Fitting a minibinder to a TetR family regulator

The binder covers a mostly helical surface on a TetR family transcriptional regulator from Caballeronia, where nonpolar side chains lie among charged and polar ones. All structures and binding effects here are computed, and none has been measured.

Target, possibly a single domain: MLYYYFGSKELLYVAVLEAMYADYAKKESELDLSSLQPREAMAALATSIWAHLWDNPEWIGLINNENLHQGRYLKTSQKLSETISPVVEVVRSILARGADAGQFRSGIDPLDFYVTLVGMGYYIASNRFTISAFTGRDYARQSDRAQICELHLELLDAYLRSTT

Starting binder, 89 residues: MSELSILAKILLNSDNYEVYTKEEVEEEFGVDFDEMSEEEIEEFLKEEAEESNGGEAVPLFSSKDSETGNFYSFDFGDIKWIVFPKKLN

Folding the sequences together gives this model.
Amino acid sequence: MLYYYFGSKELLYVAVLEAMYADYAKKESELDLSSLQPREAMAALATSIWAHLWDNPEWIGLINNENLHQGRYLKTSQKLSETISPVVEVVRSILARGADAGQFRSGIDPLDFYVTLVGMGYYIASNRFTISAFTGRDYARQSDRAQICELHLELLDAYLRSTT
Amino acid sequence: MSELSILAKILLNSDNYEVYTKEEVEEEFGVDFDEMSEEEIEEFLKEEAEESNGGEAVPLFSSKDSETGNFYSFDFGDIKWIVFPKKLN
Repeated sequence: MLYYYFGSKELLYVAVLEAMYADYAKKESELDLSSLQPREAMAALATSIWAHLWDNPEWIGLINNENLHQGRYLKTSQKLSETISPVVEVVRSILARGADAGQFRSGIDPLDFYVTLVGMGYYIASNRFTISAFTGRDYARQSDRAQICELHLELLDAYLRSTT
Repeated sequence: MSELSILAKILLNSDNYEVYTKEEVEEEFGVDFDEMSEEEIEEFLKEEAEESNGGEAVPLFSSKDSETGNFYSFDFGDIKWIVFPKKLN
């Protein structure tokens, strides 16, 4: 009879969570955004990030689980910090290109903007069932999801192009 | 289903699984997988998974996983892992 071994399950958990973040970061870093105008580049990045979150419900589950543990296992992960920096750098680069071209406002914190952008997609993926219970909207239905994603893109674009 | 998605599913239902490294299994049972064929290892792990469940072959997941048997052995992060499913709660 095999006894459970708590340390091994914990070790696997951390490794899998780190690998899922690495897969995300690799996919988003491989987008060819350099040929797009800043507005189109940001829309393409946001859309890709939101699709990845929606397409990976098990990753959403692990992220939620880690937050229930108050980040216990990811607090000390140097791997995770190094993994996410390139995606934030992509955001920073698009924001800078847009500001230099006079298309975007200047002075946006790239990290806060990235967190905001991810949050738009994360909430509808993470909370889809409670949203459905109270509103009747079901973002598994592509029409409902397309509608809210269009609103998210409009909100991002309106902010980026704001003069005030 | 990707390997990462399979592993995440196991971890999100962790009470339904026992997770070990190869070395932990070898130490517990006094075996050396390097001295065994892949068929001998598979037979051993199948027998241990069944014994852990009262002689019953419990599938790793629903009917689609019954083709893979009652354990999952894989390499991840330079470690060989062995997962045994437990009887349904």

Each candidate changes the binder and is compared with the baseline, the best design so far.

1. Binder Leu11, in the first helix, rests against target Leu12, Tyr13 and Val16; Glu28 and Phe29 make no lasting contact. Does the L11Q/E28S/F29G variant still hold the target as well? Result: No, it is predicted to hold less well. Gln11 loses target Val16, and binder Phe74 loses target Leu12. A polar amide probably suits this greasy patch poorly, though removing Phe29 could also loosen the binder's fold.

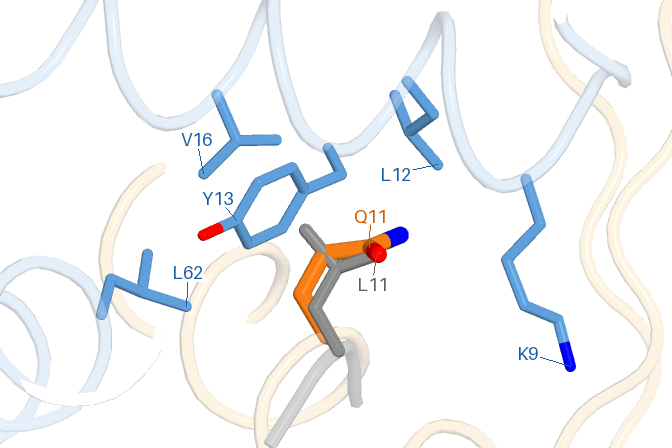
L11Q near target Leu12, Tyr13 and Val16, with the old side chain gray, the new one orange and target residues blue. These views use one predicted model apiece and draw its polar contacts as dashes; only those that persist from model to model count as bonds in the text.

2. In the same helix, Leu4 lies against target Ala19 and Met20, while Ser5 grazes target Met20 and Glu58. If only better binders are worth keeping, does L4F/S5R qualify? Result: It doesn't; predicted binding goes down. Phe4 adds target Asp23, and Arg5 forms a salt bridge with target Glu58 and a hydrogen bond to the backbone of target Asp55. But binder Ala8 loses target Met20, so the bulkier pair may disturb the helix's seating.

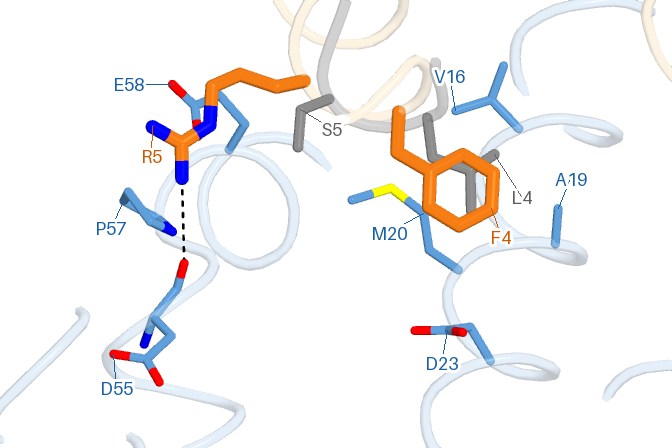
L4F/S5R near target Ala19, Met20, Asp23, Asp55 and Glu58.

3. Besides Ser5's light touch, binder Leu12 packs against target Glu58, Gly61 and Leu62, and Glu24, in the second helix, hydrogen-bonds to target Ser8. With S5R/L12H/E24L, would binding get stronger? Result: No, it is predicted to weaken sharply. No reliable bound arrangement emerges. Histidine makes a packing position more polar, and leucine cannot supply the hydrogen bond; either might be responsible.

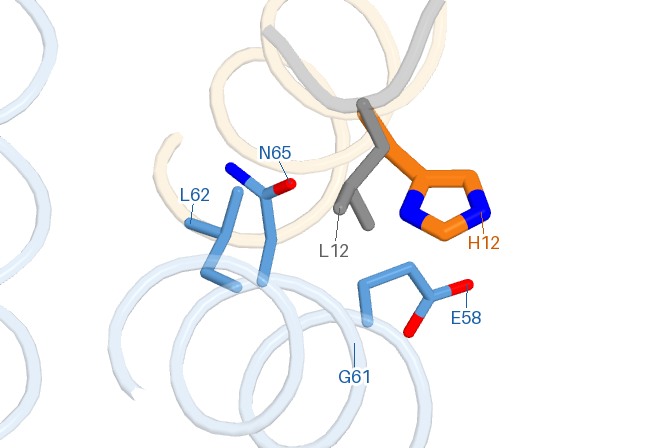
L12H near target Glu58, Gly61 and Leu62.

4. Binder Glu18 and Glu28 have no stable contact, unlike Glu24 with its bond to target Ser8. Does E18K/E24L/E28G keep its grip? Result: No, the predicted grip is far weaker. The binder has no dependable placement. Losing the Ser8 bond is again a suspect, but glycine may also destabilize the second helix.

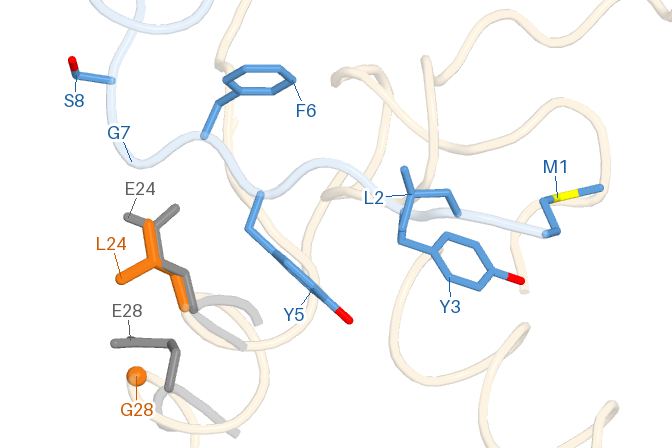
E24L/E28G with target Ser8 and the residues preceding it.

5. Binder Leu4 covers target Ala19 and Met20, the backbone of loop residue Ser14 bonds to target Lys9, and Phe76, in the second strand, covers target Ala15, Val16 and Ala19. Does L4H/S14D/F76W earn a place? Result: It doesn't; computed binding drops steeply. The docking is too uncertain to read. Polarity at 4, charge at 14 and bulk at 76 are all plausible causes.

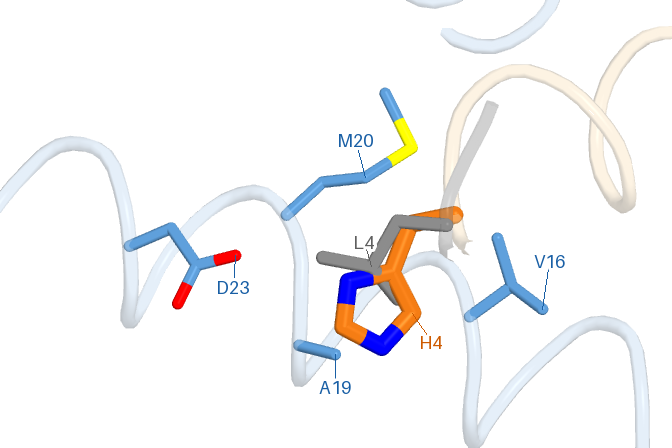
L4H near target Val16, Ala19, Met20 and Asp23.

6. Next to Phe76, binder Gly77 has no lasting contact; Trp81, in the third strand, lies against target Ser8, Leu11 and Leu12. Would F76L/G77A/W81F strengthen binding? Result: Yes, it is predicted to get stronger, and this becomes the baseline. Leu76 keeps target Ala15 and Val16, Ala77 brushes target Ala15, and Phe81 keeps both target leucines. Binder Leu11 now reaches target Leu62, and binder Val19 reaches target Leu12. Smaller nonpolar side chains may let the surfaces settle together, though the credit cannot be divided.

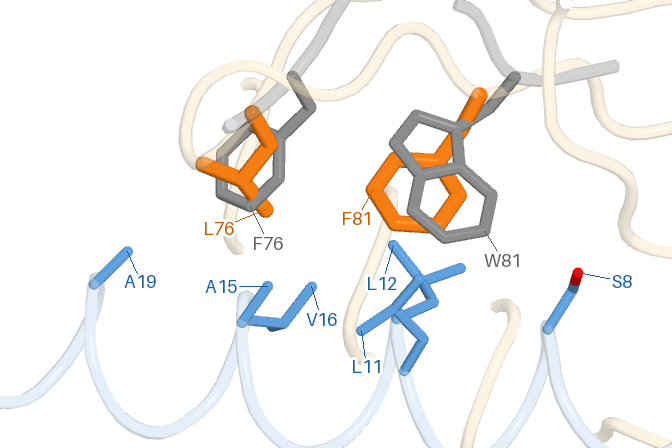
F76L/W81F near target Ser8, Leu11, Leu12, Ala15, Val16 and Ala19.

7. Binder Phe81 sits on target Leu11 and Leu12, Glu18 grazes target Lys9, and Glu48 has no regular contact. Does E18R/E48V/F81H hold on as well as the baseline? Result: No, its predicted hold is much poorer. No trustworthy complex forms. Histidine is probably too polar for the leucine pair, and Arg18 may repel target Lys9.

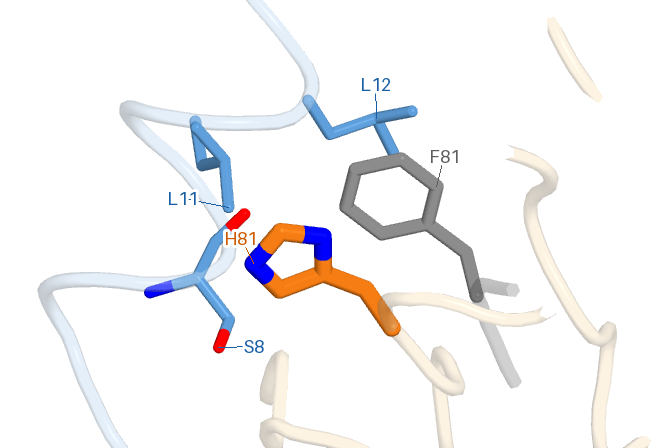
F81H, overlaid on the earlier design's pose, near target Ser8, Leu11 and Leu12.

8. Binder Ser14 packs against target Lys9 and bonds to it through the backbone, Glu18 skims that lysine, and Phe84 has no persistent contact. Does S14R/E18I/F84K make the cut? Result: It doesn't; predicted binding falls a long way. The binder's position is unresolved. Arginine may crowd or repel the lysine, while Lys84 could upset the binder's own packing.

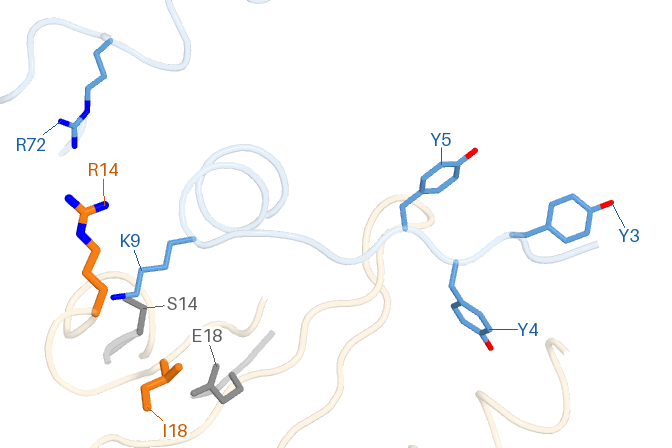
S14R/E18I near target Tyr3, Tyr4, Tyr5, Lys9 and Arg72.

9. Binder Leu11 now spans target Leu12, Tyr13, Val16 and Leu62; Glu24 bonds to target Ser8, and Glu28 has no fixed partner. If the binder carried L11A/E24R/E28K, would it bind more tightly? Result: No, modelled binding weakens instead. Ala11 keeps only target Tyr13, and Arg24 merely brushes target Ser8. Binder Lys9 gains a salt bridge to target Glu58, but binder Leu7 and Ala8 lose packing, and binder Lys86 nears the like charge of target Lys9. Alanine seems too short to fill the patch.

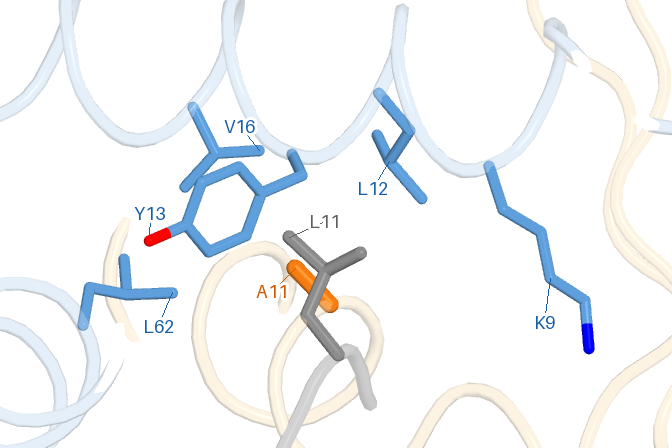
L11A near target Leu12, Tyr13, Val16 and Leu62.

10. Binder Leu4 meets target Ala19 and Met20, and Leu11 fills the patch around target Tyr13 and Val16. With rings at both, does L4F/L11Y hold as firmly? Result: No, it is expected to hold far less well. No credible binding mode appears. Phe4 still allowed one in candidate 2, which points tentatively to crowding by Tyr11.

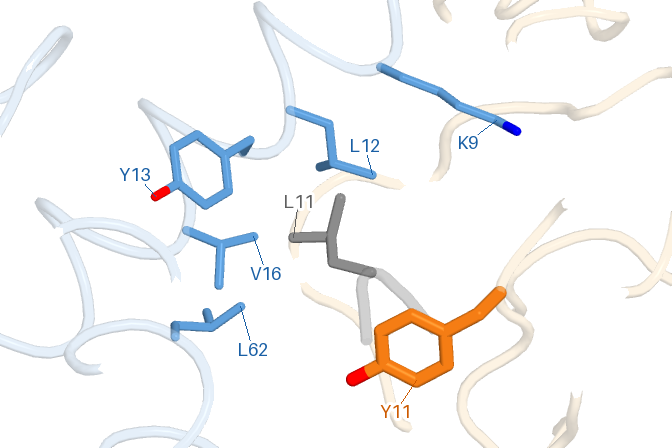
L11Y, overlaid on the earlier design's pose, near target Leu12, Tyr13, Val16 and Leu62.

11. Binder Ser14 engages target Lys9, and Phe81 covers target Leu11 and Leu12. Does S14L/F81W qualify as an improvement? Result: It doesn't; predicted binding goes down greatly. Yet Leu14 keeps the contacts with target Lys9, and Trp81 regains target Ser8. Binder Lys86 again approaches target Lys9, which may be unfavorable, but the contacts do not explain so large a loss.

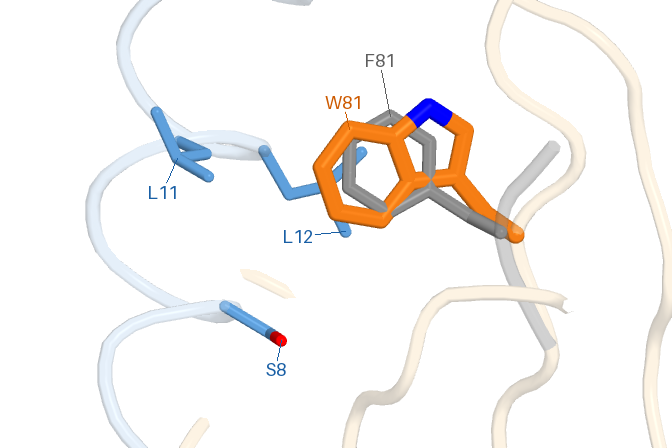
F81W near target Ser8, Leu11 and Leu12.

12. Binder Leu12 lies on target Glu58, Gly61 and Leu62, Phe81 on the target's leucine pair, and Glu48, in the third helix, on no steady partner. Would L12D/E48P/F81Y bind more strongly? Result: No, the prediction is weaker binding. Asp12 makes a backbone hydrogen bond with target Tyr3 but loses the old packing, while Tyr81 keeps both leucines. Aspartate is likely a poor substitute for a nonpolar side chain beside target Glu58, and proline may strain the helix.

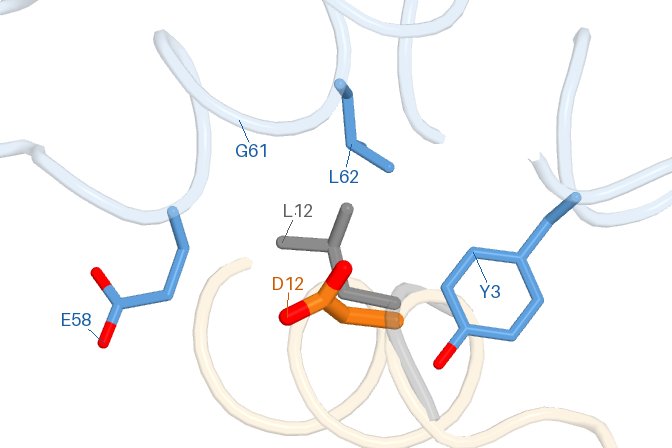
L12D near target Tyr3, Glu58, Gly61 and Leu62.

13. Neither binder Glu3, in the first helix, nor Ser52, in the third, touches the target consistently. Does E3K/S52I hold on as well as before? Result: Yes, and it is predicted to hold even better, becoming the baseline. Neither new side chain makes a lasting contact, so contacts offer no direct explanation. An effect on the binder's charge or fold is possible.

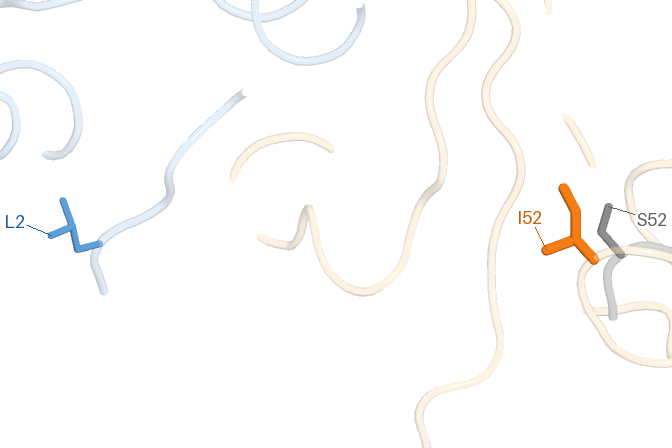
S52I with target Leu2.

14. Binder Ser5 skims target Met20, Asn56 and Glu58, Leu7 rests on target Val16, and Thr21 grazes target Ser8 and Leu11. Is S5F/L7I/T21L worth keeping? Result: It isn't; computed binding is far lower. No convincing complex is found. Larger side chains at 5 and 21 may lack room, and isoleucine's branching may fit the helix less well.

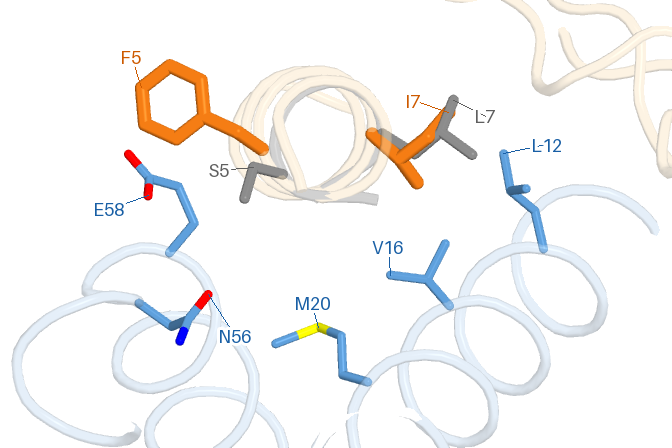
S5F/L7I near target Val16, Met20, Asn56 and Glu58.

15. Binder Leu4 still covers target Ala19 and Met20; Leu11 now adds packing and a backbone hydrogen bond with target Tyr5 to its earlier contacts. Would L4F/L11H tighten binding? Result: No, it is predicted to weaken greatly. The binder cannot be placed with confidence. As in candidate 10, a ring may fit position 11 badly, though both candidates also carry Phe4.

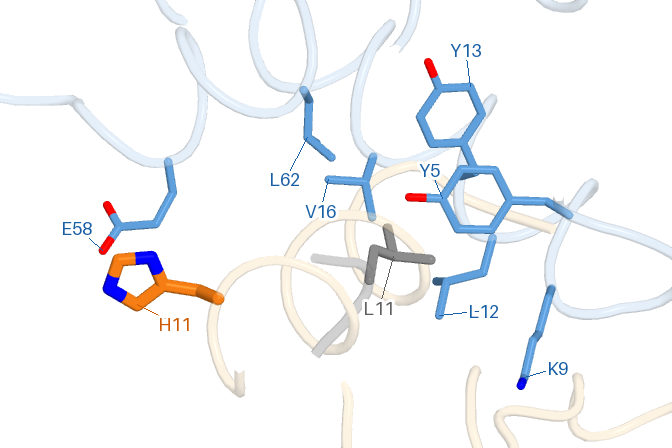
L11H, overlaid on the earlier design's pose, near target Tyr5, Leu12, Tyr13, Val16 and Leu62.

16. Binder Ser5 lightly touches the target near Glu58, Leu11 fills its nonpolar patch, and Ser14 meets target Lys9. Does S5V/L11D/S14E still hold on as well? Result: No, the modelled hold is far weaker. The bound arrangement is again uncertain. Burying Asp11 is probably costly, and any attraction between Glu14 and target Lys9 appears not to compensate.

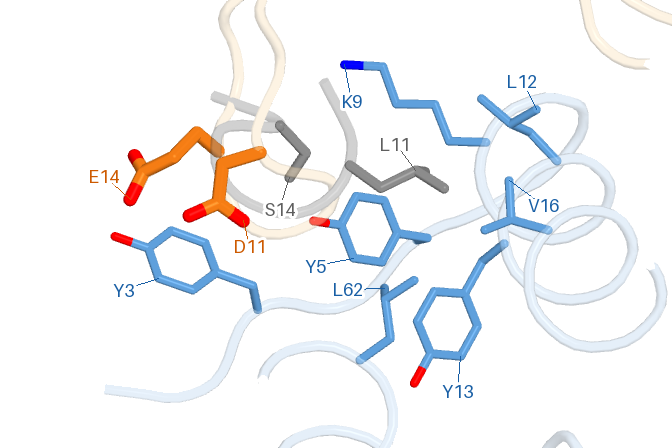
L11D/S14E near target Tyr5, Lys9, Leu12, Tyr13, Val16 and Leu62.

The best design is candidate 13, carrying E3K/S52I/F76L/G77A/W81F. It is predicted to bind far better than the start, with a confidently modelled interface.

Final binder: MSKLSILAKILLNSDNYEVYTKEEVEEEFGVDFDEMSEEEIEEFLKEEAEEINGGEAVPLFSSKDSETGNFYSFDLADIKFIVFPKKLN

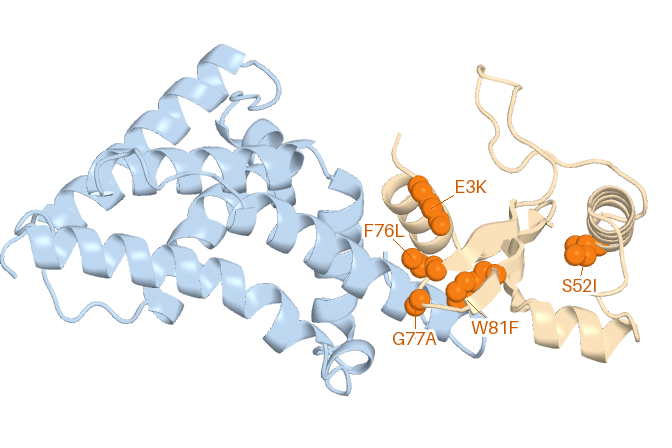
The final complex, with the target pale blue, the binder pale orange and side chains that differ from the start as orange spheres.

What does this target want? The predictions favor a nonpolar first helix: binder Leu4, Leu7 and Ala8 along target Val16, Ala19 and Met20, Leu11 among target Tyr5, Leu12, Tyr13, Val16 and Leu62, and Leu12 against target Glu58, Gly61 and Leu62. From the strands, binder Val19, Phe74 and Phe81 gather on target Leu12, while Leu76 covers target Ala15 and Val16. Leucine at 76 and phenylalanine at 81, together with Ala77, are favored over the larger originals, and Lys3 with Ile52 helps for reasons that remain unclear.

The favored polar contacts are binder Glu24 to target Ser8, and backbone hydrogen bonds from binder Ser14 and Tyr17 to target Lys9, Leu11 to target Tyr5, and Leu12 to target Tyr3. The predictions argue against polar or charged residues at 11 and 12, shrinking Leu11, rings at 4 or 11, enlarging Ser5 or Ser14, replacing Glu24, and trading packing for a salt bridge. Since every candidate combines changes, each single-position preference remains an inference.